# Substitutions in a minibinder against a methyl-accepting transducer domain-containing protein

The target is a methyl-accepting transducer domain-containing protein from Eubacteriales.

Target sequence: MSNHEFLNHVIQFAPMIATVALRDTAVAVTDLERYLHYTPGIKLNHKVKAGDLLKPGSLVDKAMKNGEKSTAVADASLFGVPYVGTAIPIFDPVSREVIGSLFIGESTENQELLKNMSKELSDHVSEISTFTKDISGKAEVLSEFSSKLSELTLQFNAKIAEINSVTGIIKTIANKSNMLGINAAIESARIGEMGRGFAVVAEEISKLAKQSADSVVSIASMAGEIMKDSDEIKTESGTMSQLSGEINGILGGLSQNVESIYGMVEELYSLSESM

Starting binder sequence: SSRRDEEDAIVFQAFKAFRQNGGASYLSSLSPEDQRRFRRRMIRFGRRNGMSDEDVRAALSSSPTSRSYFQFLQAYIRAEDEFQRNHSNSDFII

Co-folded model of the target and the binder:
Amino acid sequence: MSNHEFLNHVIQFAPMIATVALRDTAVAVTDLERYLHYTPGIKLNHKVKAGDLLKPGSLVDKAMKNGEKSTAVADASLFGVPYVGTAIPIFDPVSREVIGSLFIGESTENQELLKNMSKELSDHVSEISTFTKDISGKAEVLSEFSSKLSELTLQFNAKIAEINSVTGIIKTIANKSNMLGINAAIESARIGEMGRGFAVVAEEISKLAKQSADSVVSIASMAGEIMKDSDEIKTESGTMSQLSGEINGILGGLSQNVESIYGMVEELYSLSESM
Amino acid sequence: SSRRDEEDAIVFQAFKAFRQNGGASYLSSLSPEDQRRFRRRMIRFGRRNGMSDEDVRAALSSSPTSRSYFQFLQAYIRAEDEFQRNHSNSDFII
């Protein structure tokens, strides 16, 4: 049987391979020196024509020289489409010598897309896991700060109670000093001209006592305002503690979502391998 | 190809078979010698990718933690992607 006759039968069947393929597929048939037939895919096109010379070191050349199947993976840089090329030698049915080759190129564009998406998703989820741990640490610091603020307001309230105690004593001293001043002024008036210098001093004492009493009232009012501010700080500290707890609850849910997405990454990657 | 490239290619095929055939149960179905060889390869791969031997053994166990298993899977995905990009044939592929 002649080489031309058997290869012509292979050439007649070659376009059917591209037609029944589920992936974008290109097909070629060669003799020992030249391409005899080429069917491009939809996007995958090697731009070879019948009659073109084979290139030394090409996949078809390797398959024919080794007398066995040869495969290679190509990225998109060569022909714009990533693909897997497979070449097999064609043997003469009588002599069993190599007389040509059959080449099939199959696009891997969809598999590469899934693989790249799986890799990117894996990287993003790992970053989220790291952020979750960092935010958890910050929530703990917030809880500690809330506790310190609450303790500080207790110390403030104790200091205000001390201020109120001291102002109460000063008020008593001011009231007694005022009464002493009044009594001294009465006695100075009773002794007449001899008491004029003492009367001036007595009046001044009463004025100072009244000023002291007025100052105590002002201090008591300011202490009341500071106590109110301290109570507001304590309320805000409680809100911060509650927020820290809510953040931790959210992080627990997020951690579970991260684990679920890890499972999805594995499924997508496995799908990219089986397609 | 370098010796490292040859080892990595074997690891990728072996771990793919592990994942596709039931994981720890697949590993248990192998001969004791093949189990030791498989584990040795994965431990060496883990070391090159920043994993302790303990974490790799945990990832391959019958009850892996999500953390240990995903750490190994992520290292595998990254390394396999790097390998494919570096070993794409640019010769005349037809």

All structures and effects on binding described here are computed, not measured.

## p.Asn89Gln

The predicted binding call for p.Asn89Gln is no change. Binder Asn89, in the C-terminal loop, only brushes target Ala72, Val73, Ala74 and Leu78, and the longer glutamine grazes just Val73. Such faint contacts probably leave little to lose. The starting design remains the parent.

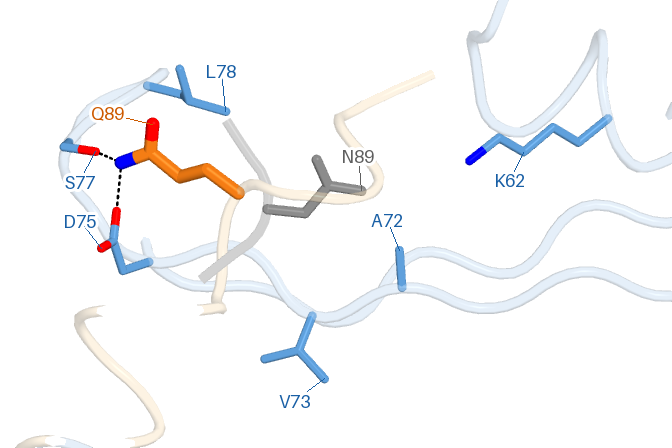
The p.Asn89Gln site near target Val73 and Leu78, with the old side chain gray, the new one orange and target residues blue. Dashes in these pictures mark polar contacts in a single prediction; a bond that most other predictions lack is treated as absent in the text.

## p.Ser61Ala

For p.Ser61Ala, the computed verdict is a gain. Neither serine nor alanine at this position in binder helix 4 holds a steady contact with the target. Nearby, however, binder Pro64 now packs against target Glu266, and binder Thr65 against target Glu259. Alanine favors helices more than serine does, so it may help position the following loop. This mutant becomes the parent.

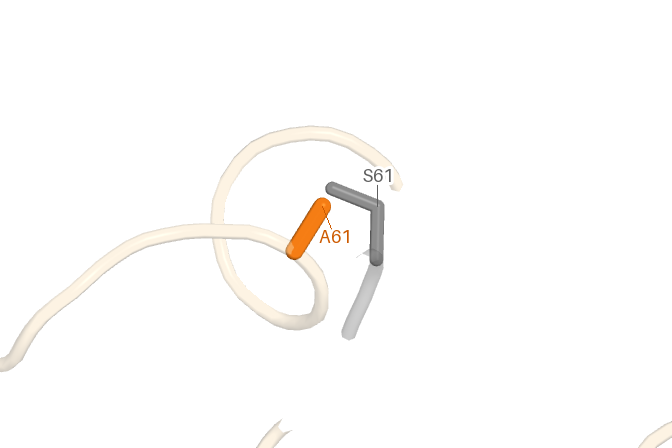
The p.Ser61Ala site, with no target residue close enough to be drawn.

## p.Phe70Gln

In this model, p.Phe70Gln appears to leave the binder much worse at binding the target. Phe70, on binder helix 5, lies against target Ser122, Val125, Tyr262 and Val265. Glutamine retains the latter pair and hydrogen bonds to the Tyr262 backbone, but gives up Ser122 and Val125. Neighboring contacts also shift, and binder Gln74 loses its bond to the target Ser122 backbone. A polar amide seems a poor replacement for a ring in this largely nonpolar patch. The parent stays.

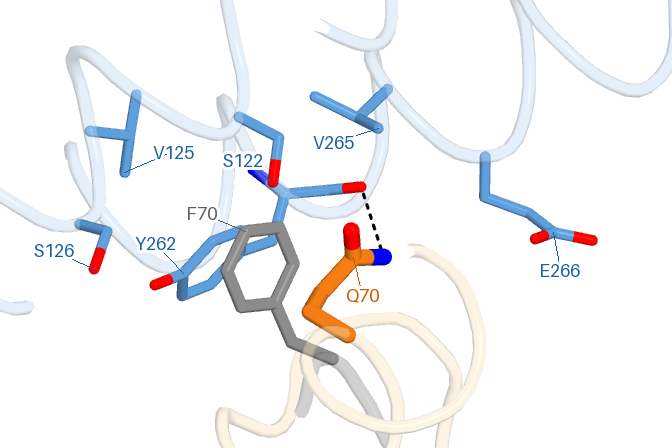
The p.Phe70Gln site with target Ser122, Val125, Tyr262 and Val265.

## p.Arg19Glu and p.Ser90Asp

The predicted call for p.Arg19Glu with p.Ser90Asp is a large loss. Arg19, on binder helix 1, normally rests on target Glu266, hydrogen bonds to Ser270 and forms a salt bridge with Glu273. Binder Ser90, in the C-terminal loop, merely skims target Leu78. The mutant cannot be placed reliably on the target, so its contacts are unknown. Reversing a charge beside target glutamates could cause repulsion, but neither substitution is tested alone. Both are dropped.

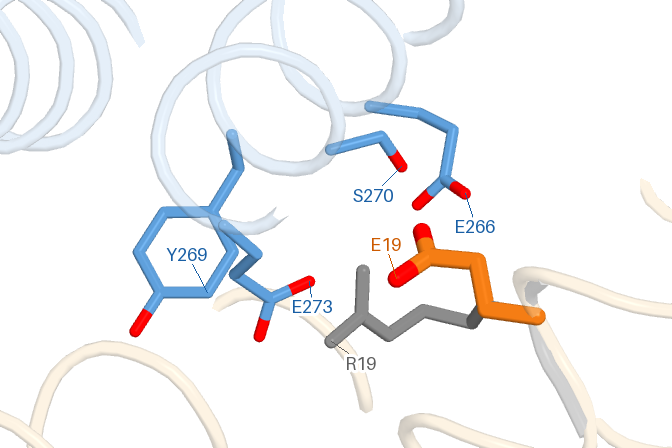
The p.Arg19Glu mutant laid onto the parent's pose, with target Glu266, Ser270 and Glu273.

## p.Leu73Asn

Modelling p.Leu73Asn returns a verdict of a large loss. Leu73, on binder helix 5, packs against target Glu266, whereas asparagine hydrogen bonds to it. Binder Arg19 also loses its bond to target Ser270. A buried amide must shed its water, and the new bond may not repay that cost and the lost nonpolar packing. Leucine is retained.

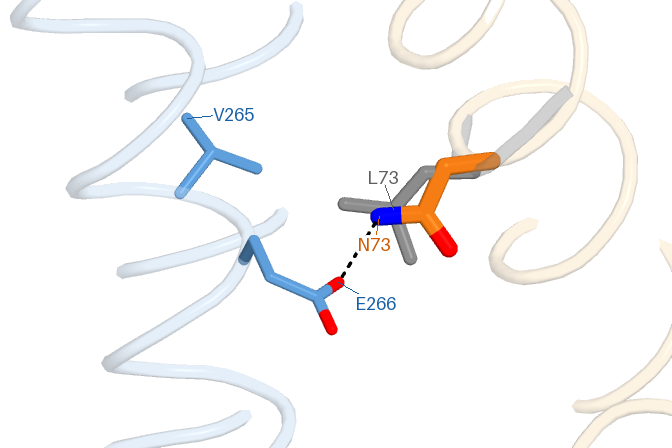
The p.Leu73Asn site with target Val265 and Glu266.

## p.Phe92Leu

With p.Phe92Leu, the modelled binder appears no better or worse at binding. Phe92, in the binder's C-terminal loop, leans on target Lys55, while leucine makes only glancing contact with target Leu59 and Leu78. The aromatic ring seems dispensable here. The parent is unchanged.

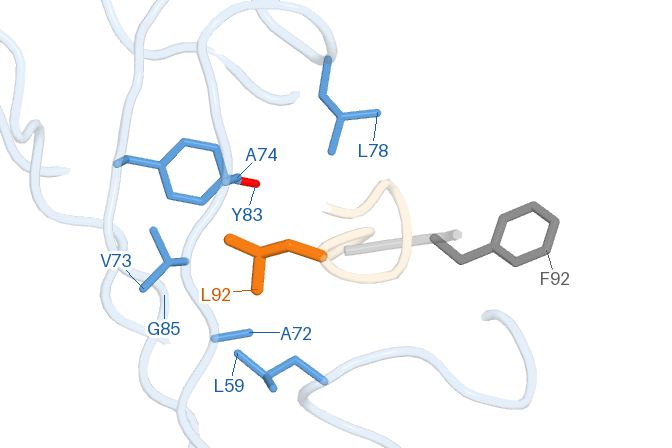
The p.Phe92Leu site with target Leu59 and Leu78, the old binder laid onto the new pose.

## p.Ile93Asn

The binding call for p.Ile93Asn is no predicted change. Ile93, the binder's penultimate residue, packs against target Ala72, Ala74, Leu78 and Tyr83, and its backbone hydrogen bonds to Tyr83. Asparagine exchanges all this for a backbone-to-backbone bond with target Leu59. The tail may be flexible enough to settle into a comparable arrangement. The substitution is not kept.

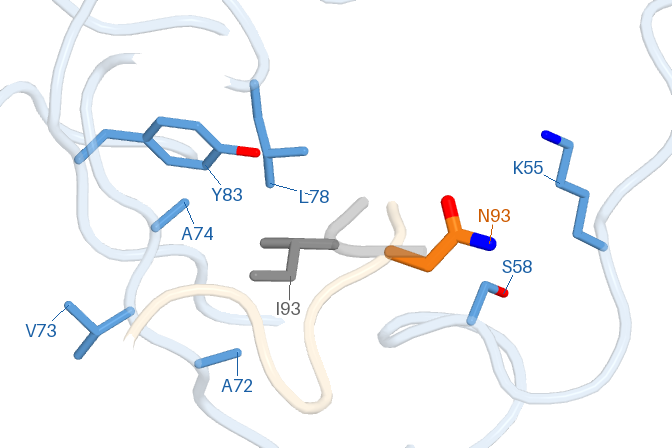
The p.Ile93Asn site with target Ala72, Ala74, Leu78 and Tyr83.

## p.Ile93Leu and p.Ile94Val

For p.Ile93Leu with p.Ile94Val, the computed verdict is neutral. Leucine forfeits the packing of binder Ile93 and only grazes target Leu59 and Phe103. The terminal binder residue, Ile94, sits against target Tyr35, Tyr38, His46 and Phe103. Valine loses Tyr38 but picks up Val48 and Phe79, and its backbone bonds to Tyr35 instead of Leu59. This aromatic-rich site apparently accepts either branched side chain. Neither substitution is carried forward.

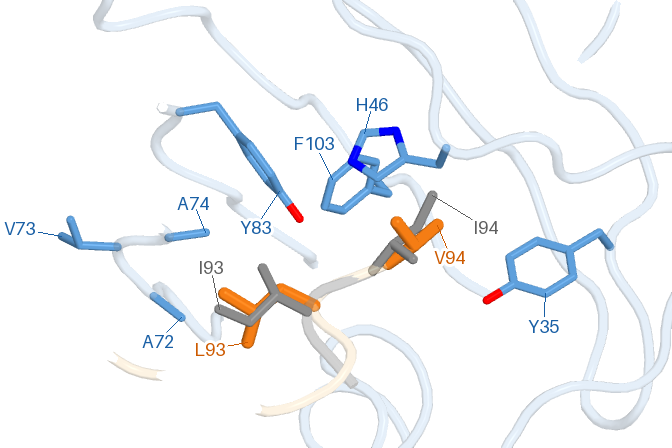
The p.Ile93Leu and p.Ile94Val sites with target Tyr35, His46, Tyr83 and Phe103.

## p.Arg19Tyr and p.Ile94Phe

In this model, p.Arg19Tyr with p.Ile94Phe appears to weaken binding greatly. No trustworthy arrangement of the complex emerges. Tyrosine cannot reproduce the salt bridge from binder Arg19 to target Glu273, and phenylalanine might crowd the target rings around binder Ile94. Either could be responsible, although loss of Arg19 is shared with the earlier p.Arg19Glu double mutant. The parent stays.

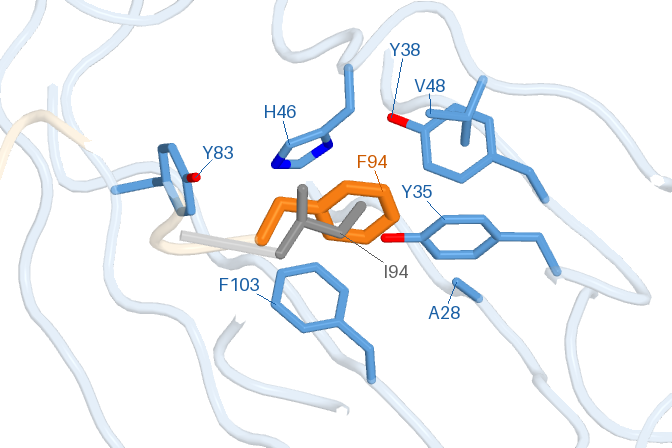
The p.Ile94Phe site with target Tyr35, Tyr38, His46 and Phe103.

## p.Ser66Met

The predicted call for p.Ser66Met is a large loss. Binder Ser66, in the loop before helix 5, makes only slight contact with target Tyr262, yet the mutant has no dependable placement on the target. The contacts do not explain this. Serine often caps the start of a helix, a role methionine fills poorly, but that is conjecture here. Serine is retained.

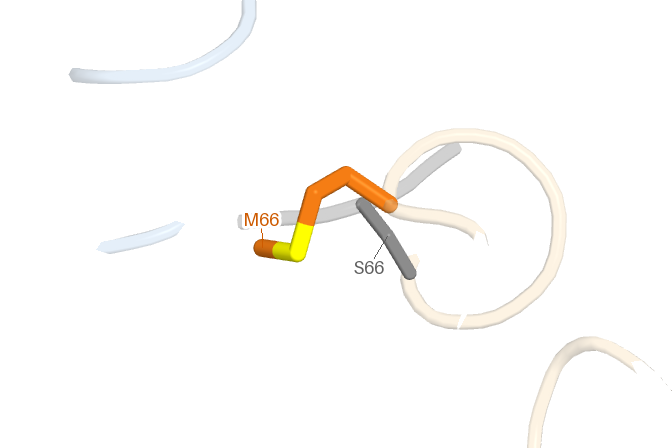
The p.Ser66Met site, with no target residue within drawing range.

## p.Thr65Arg and p.Ile93Pro

Evaluated together, p.Thr65Arg and p.Ile93Pro earn a verdict of a predicted gain. Binder loop residue Thr65 packs against target Glu259, while arginine reaches lightly across Gln256, Glu259, Ser260, Tyr262 and Gly263. Binder Pro93 loses target Ala72 but preserves the packing on Ala74, Leu78 and Tyr83 and the backbone bond to Tyr83. Elsewhere, binder Arg67 gains target Tyr262, and binder Ile94 loses target Tyr38.

Arginine may suit the acidic surface, and proline may stiffen the tail, but their contributions cannot be separated. Both enter the parent.

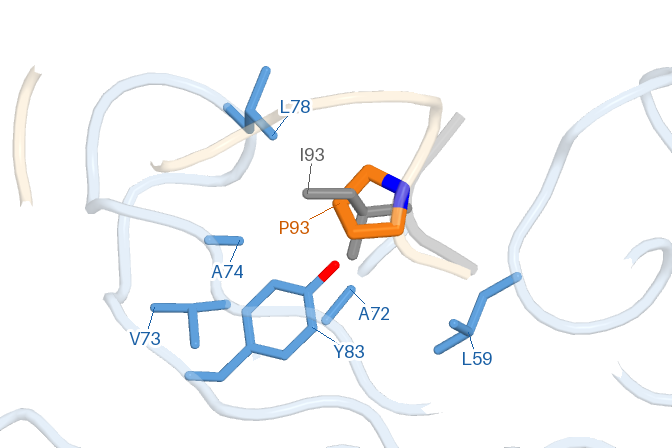
The p.Ile93Pro site with target Ala74, Leu78 and Tyr83.

## p.Arg67Leu and p.Ile77Met

In this model, p.Arg67Leu with p.Ile77Met appears to make the binder better at binding. Both lie on binder helix 5. Leucine packs against target Tyr262 as arginine does, but without a charge. Methionine keeps isoleucine's contacts with target Lys119 and Tyr269 and extends to Val265. Binder Gln74 gains a hydrogen bond to target Ser126, and binder Arg85 no longer sits near the like-charged target Lys119, although binder Arg19 loses its bond to target Ser270.

Fuller nonpolar packing is a plausible explanation, with the credit belonging to the pair. This mutant becomes the parent.

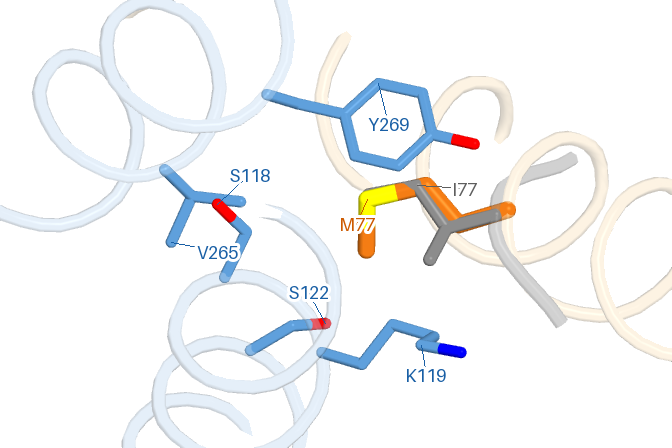
The p.Ile77Met site with target Lys119, Val265 and Tyr269.

## p.Arg65Phe

The predicted binding call for p.Arg65Phe is a loss. In the current parent, binder Arg65 packs against target Glu259. Phenylalanine lies on target Ser260 and Gly263 instead, and distant binder Asn89 loses a hydrogen bond to target Ser77. Threonine and arginine both reach Glu259, suggesting that this exposed edge suits a polar side chain better than a nonpolar ring. Arginine stays.

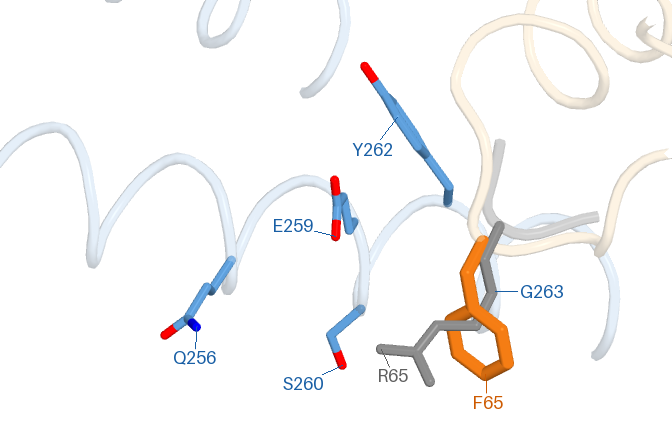
The p.Arg65Phe site with target Glu259, Ser260 and Gly263.

## p.Leu73Phe and p.Phe92Leu

For p.Leu73Phe with p.Phe92Leu, the modelled verdict is neutral. Binder Phe73 preserves leucine's packing on target Val265 and Glu266 and adds Tyr269. Binder Leu92 keeps the contacts with target Lys55 and Ser58, but the backbone bonds from binder residues 92 and 94 to target Leu59 disappear. Since p.Phe92Leu alone is neutral in an earlier parent, position 73 probably tolerates a larger hydrophobe, in contrast to asparagine. Neither substitution is adopted.

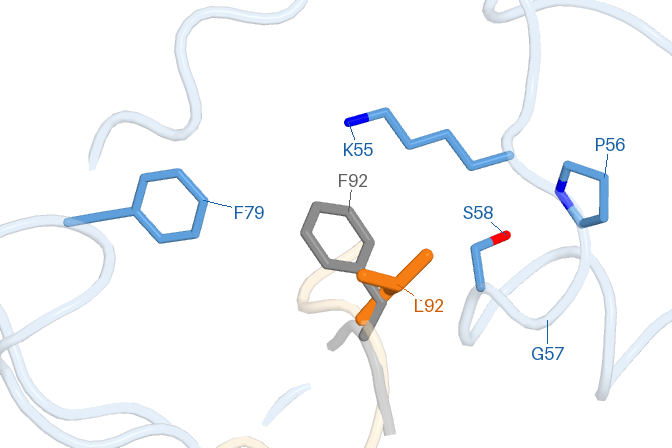
The p.Phe92Leu site with target Lys55 and Ser58.

## p.Gln20Lys and p.Phe70Tyr

With p.Gln20Lys and p.Phe70Tyr, the modelled binder appears far worse at binding. Gln20, on binder helix 1, just reaches target Glu273, and lysine makes no lasting contact. Binder Tyr70 retains all of phenylalanine's packing partners and adds hydrogen bonds to the side chain and backbone of target Ser122. The contacts alone do not account for the loss. Burying a hydroxyl may be costly, consistent with p.Phe70Gln, but an effect of the lysine cannot be excluded. The parent stays.

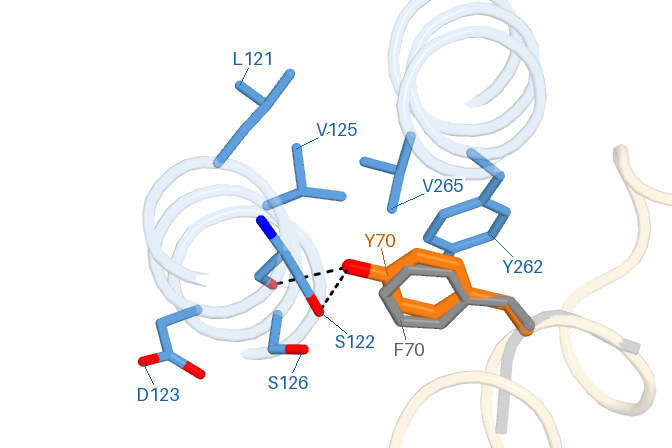
The p.Phe70Tyr site with target Ser122, Val125, Tyr262 and Val265.

## p.Arg65Ser and p.Phe70Gln

The computed call for p.Arg65Ser with p.Phe70Gln is a large loss. Binder Ser65 still touches target Glu259. Binder Gln70 again bonds to the backbone of target Tyr262, but loses Ser122, Val125 and Val265, while binder Met77 also slips off target Val265. Because p.Phe70Gln alone causes a large predicted loss in an earlier parent, it is the likelier cause. Both substitutions are dropped.

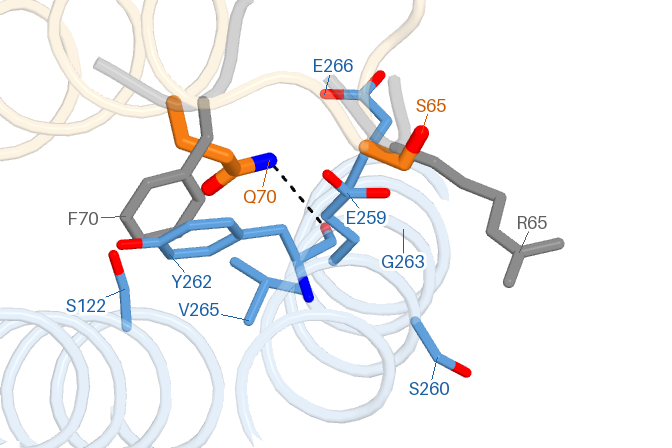
The p.Arg65Ser and p.Phe70Gln sites with target Ser122, Glu259, Tyr262 and Val265.

## p.Pro32Glu

Modelling p.Pro32Glu gives a neutral verdict. Neither residue at this position in binder helix 3 steadily touches the target, which probably explains the tolerance. Binder Asp81 stops packing against target Lys119, with no evident cost. The parent is unchanged.

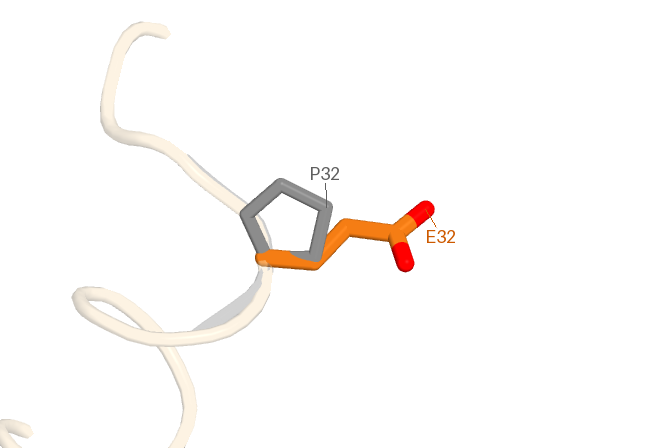
The p.Pro32Glu site, with no target residue near enough to show.

## The final design

The best design carries p.Ser61Ala, p.Thr65Arg, p.Arg67Leu, p.Ile77Met and p.Ile93Pro. It is predicted to bind far better than the starting design, with a confidently modelled interface.

Final binder sequence: SSRRDEEDAIVFQAFKAFRQNGGASYLSSLSPEDQRRFRRRMIRFGRRNGMSDEDVRAALASSPRSLSYFQFLQAYMRAEDEFQRNHSNSDFPI

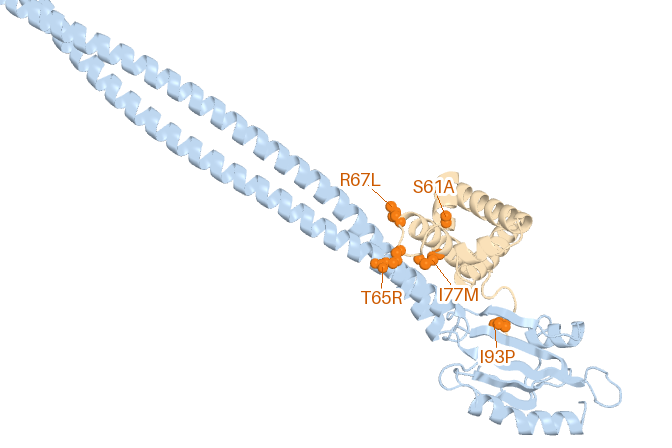
The final complex, with the target pale blue, the binder pale orange and side chains that differ from the start as orange spheres.

## What the target wants from a binder

The predictions favor a nonpolar face on binder helix 5, laid against target Ser122, Val125, Tyr262, Val265, Glu266 and Tyr269. Binder position 70 does best with phenylalanine, and position 73 with a hydrophobe such as leucine or phenylalanine. Leu67 and Met77, favored as a pair, extend this face. Polar replacements at 70 and 73 are best avoided, even when they add hydrogen bonds.

Around this core, the model places binder Tyr69, Gln74 and Glu80 in hydrogen bonds, and pairs binder Arg19, Arg78 and Asp81 with target Glu273, Asp123 and Lys119, respectively. Arg19 seems worth preserving, although it is only ever replaced alongside another residue. Ahead of helix 5, the predictions favor alanine at 61, arginine over phenylalanine at 65, and serine over methionine at 66.

The binder's tail occupies a second, more forgiving site, with Pro93 against target Ala74, Leu78 and Tyr83, and Ile94 against target His46, Phe79 and Phe103. Several substitutions there leave predicted binding unchanged, but the evidence supports keeping a compact, branched hydrophobe at position 94, with a bulky ring there remaining suspect.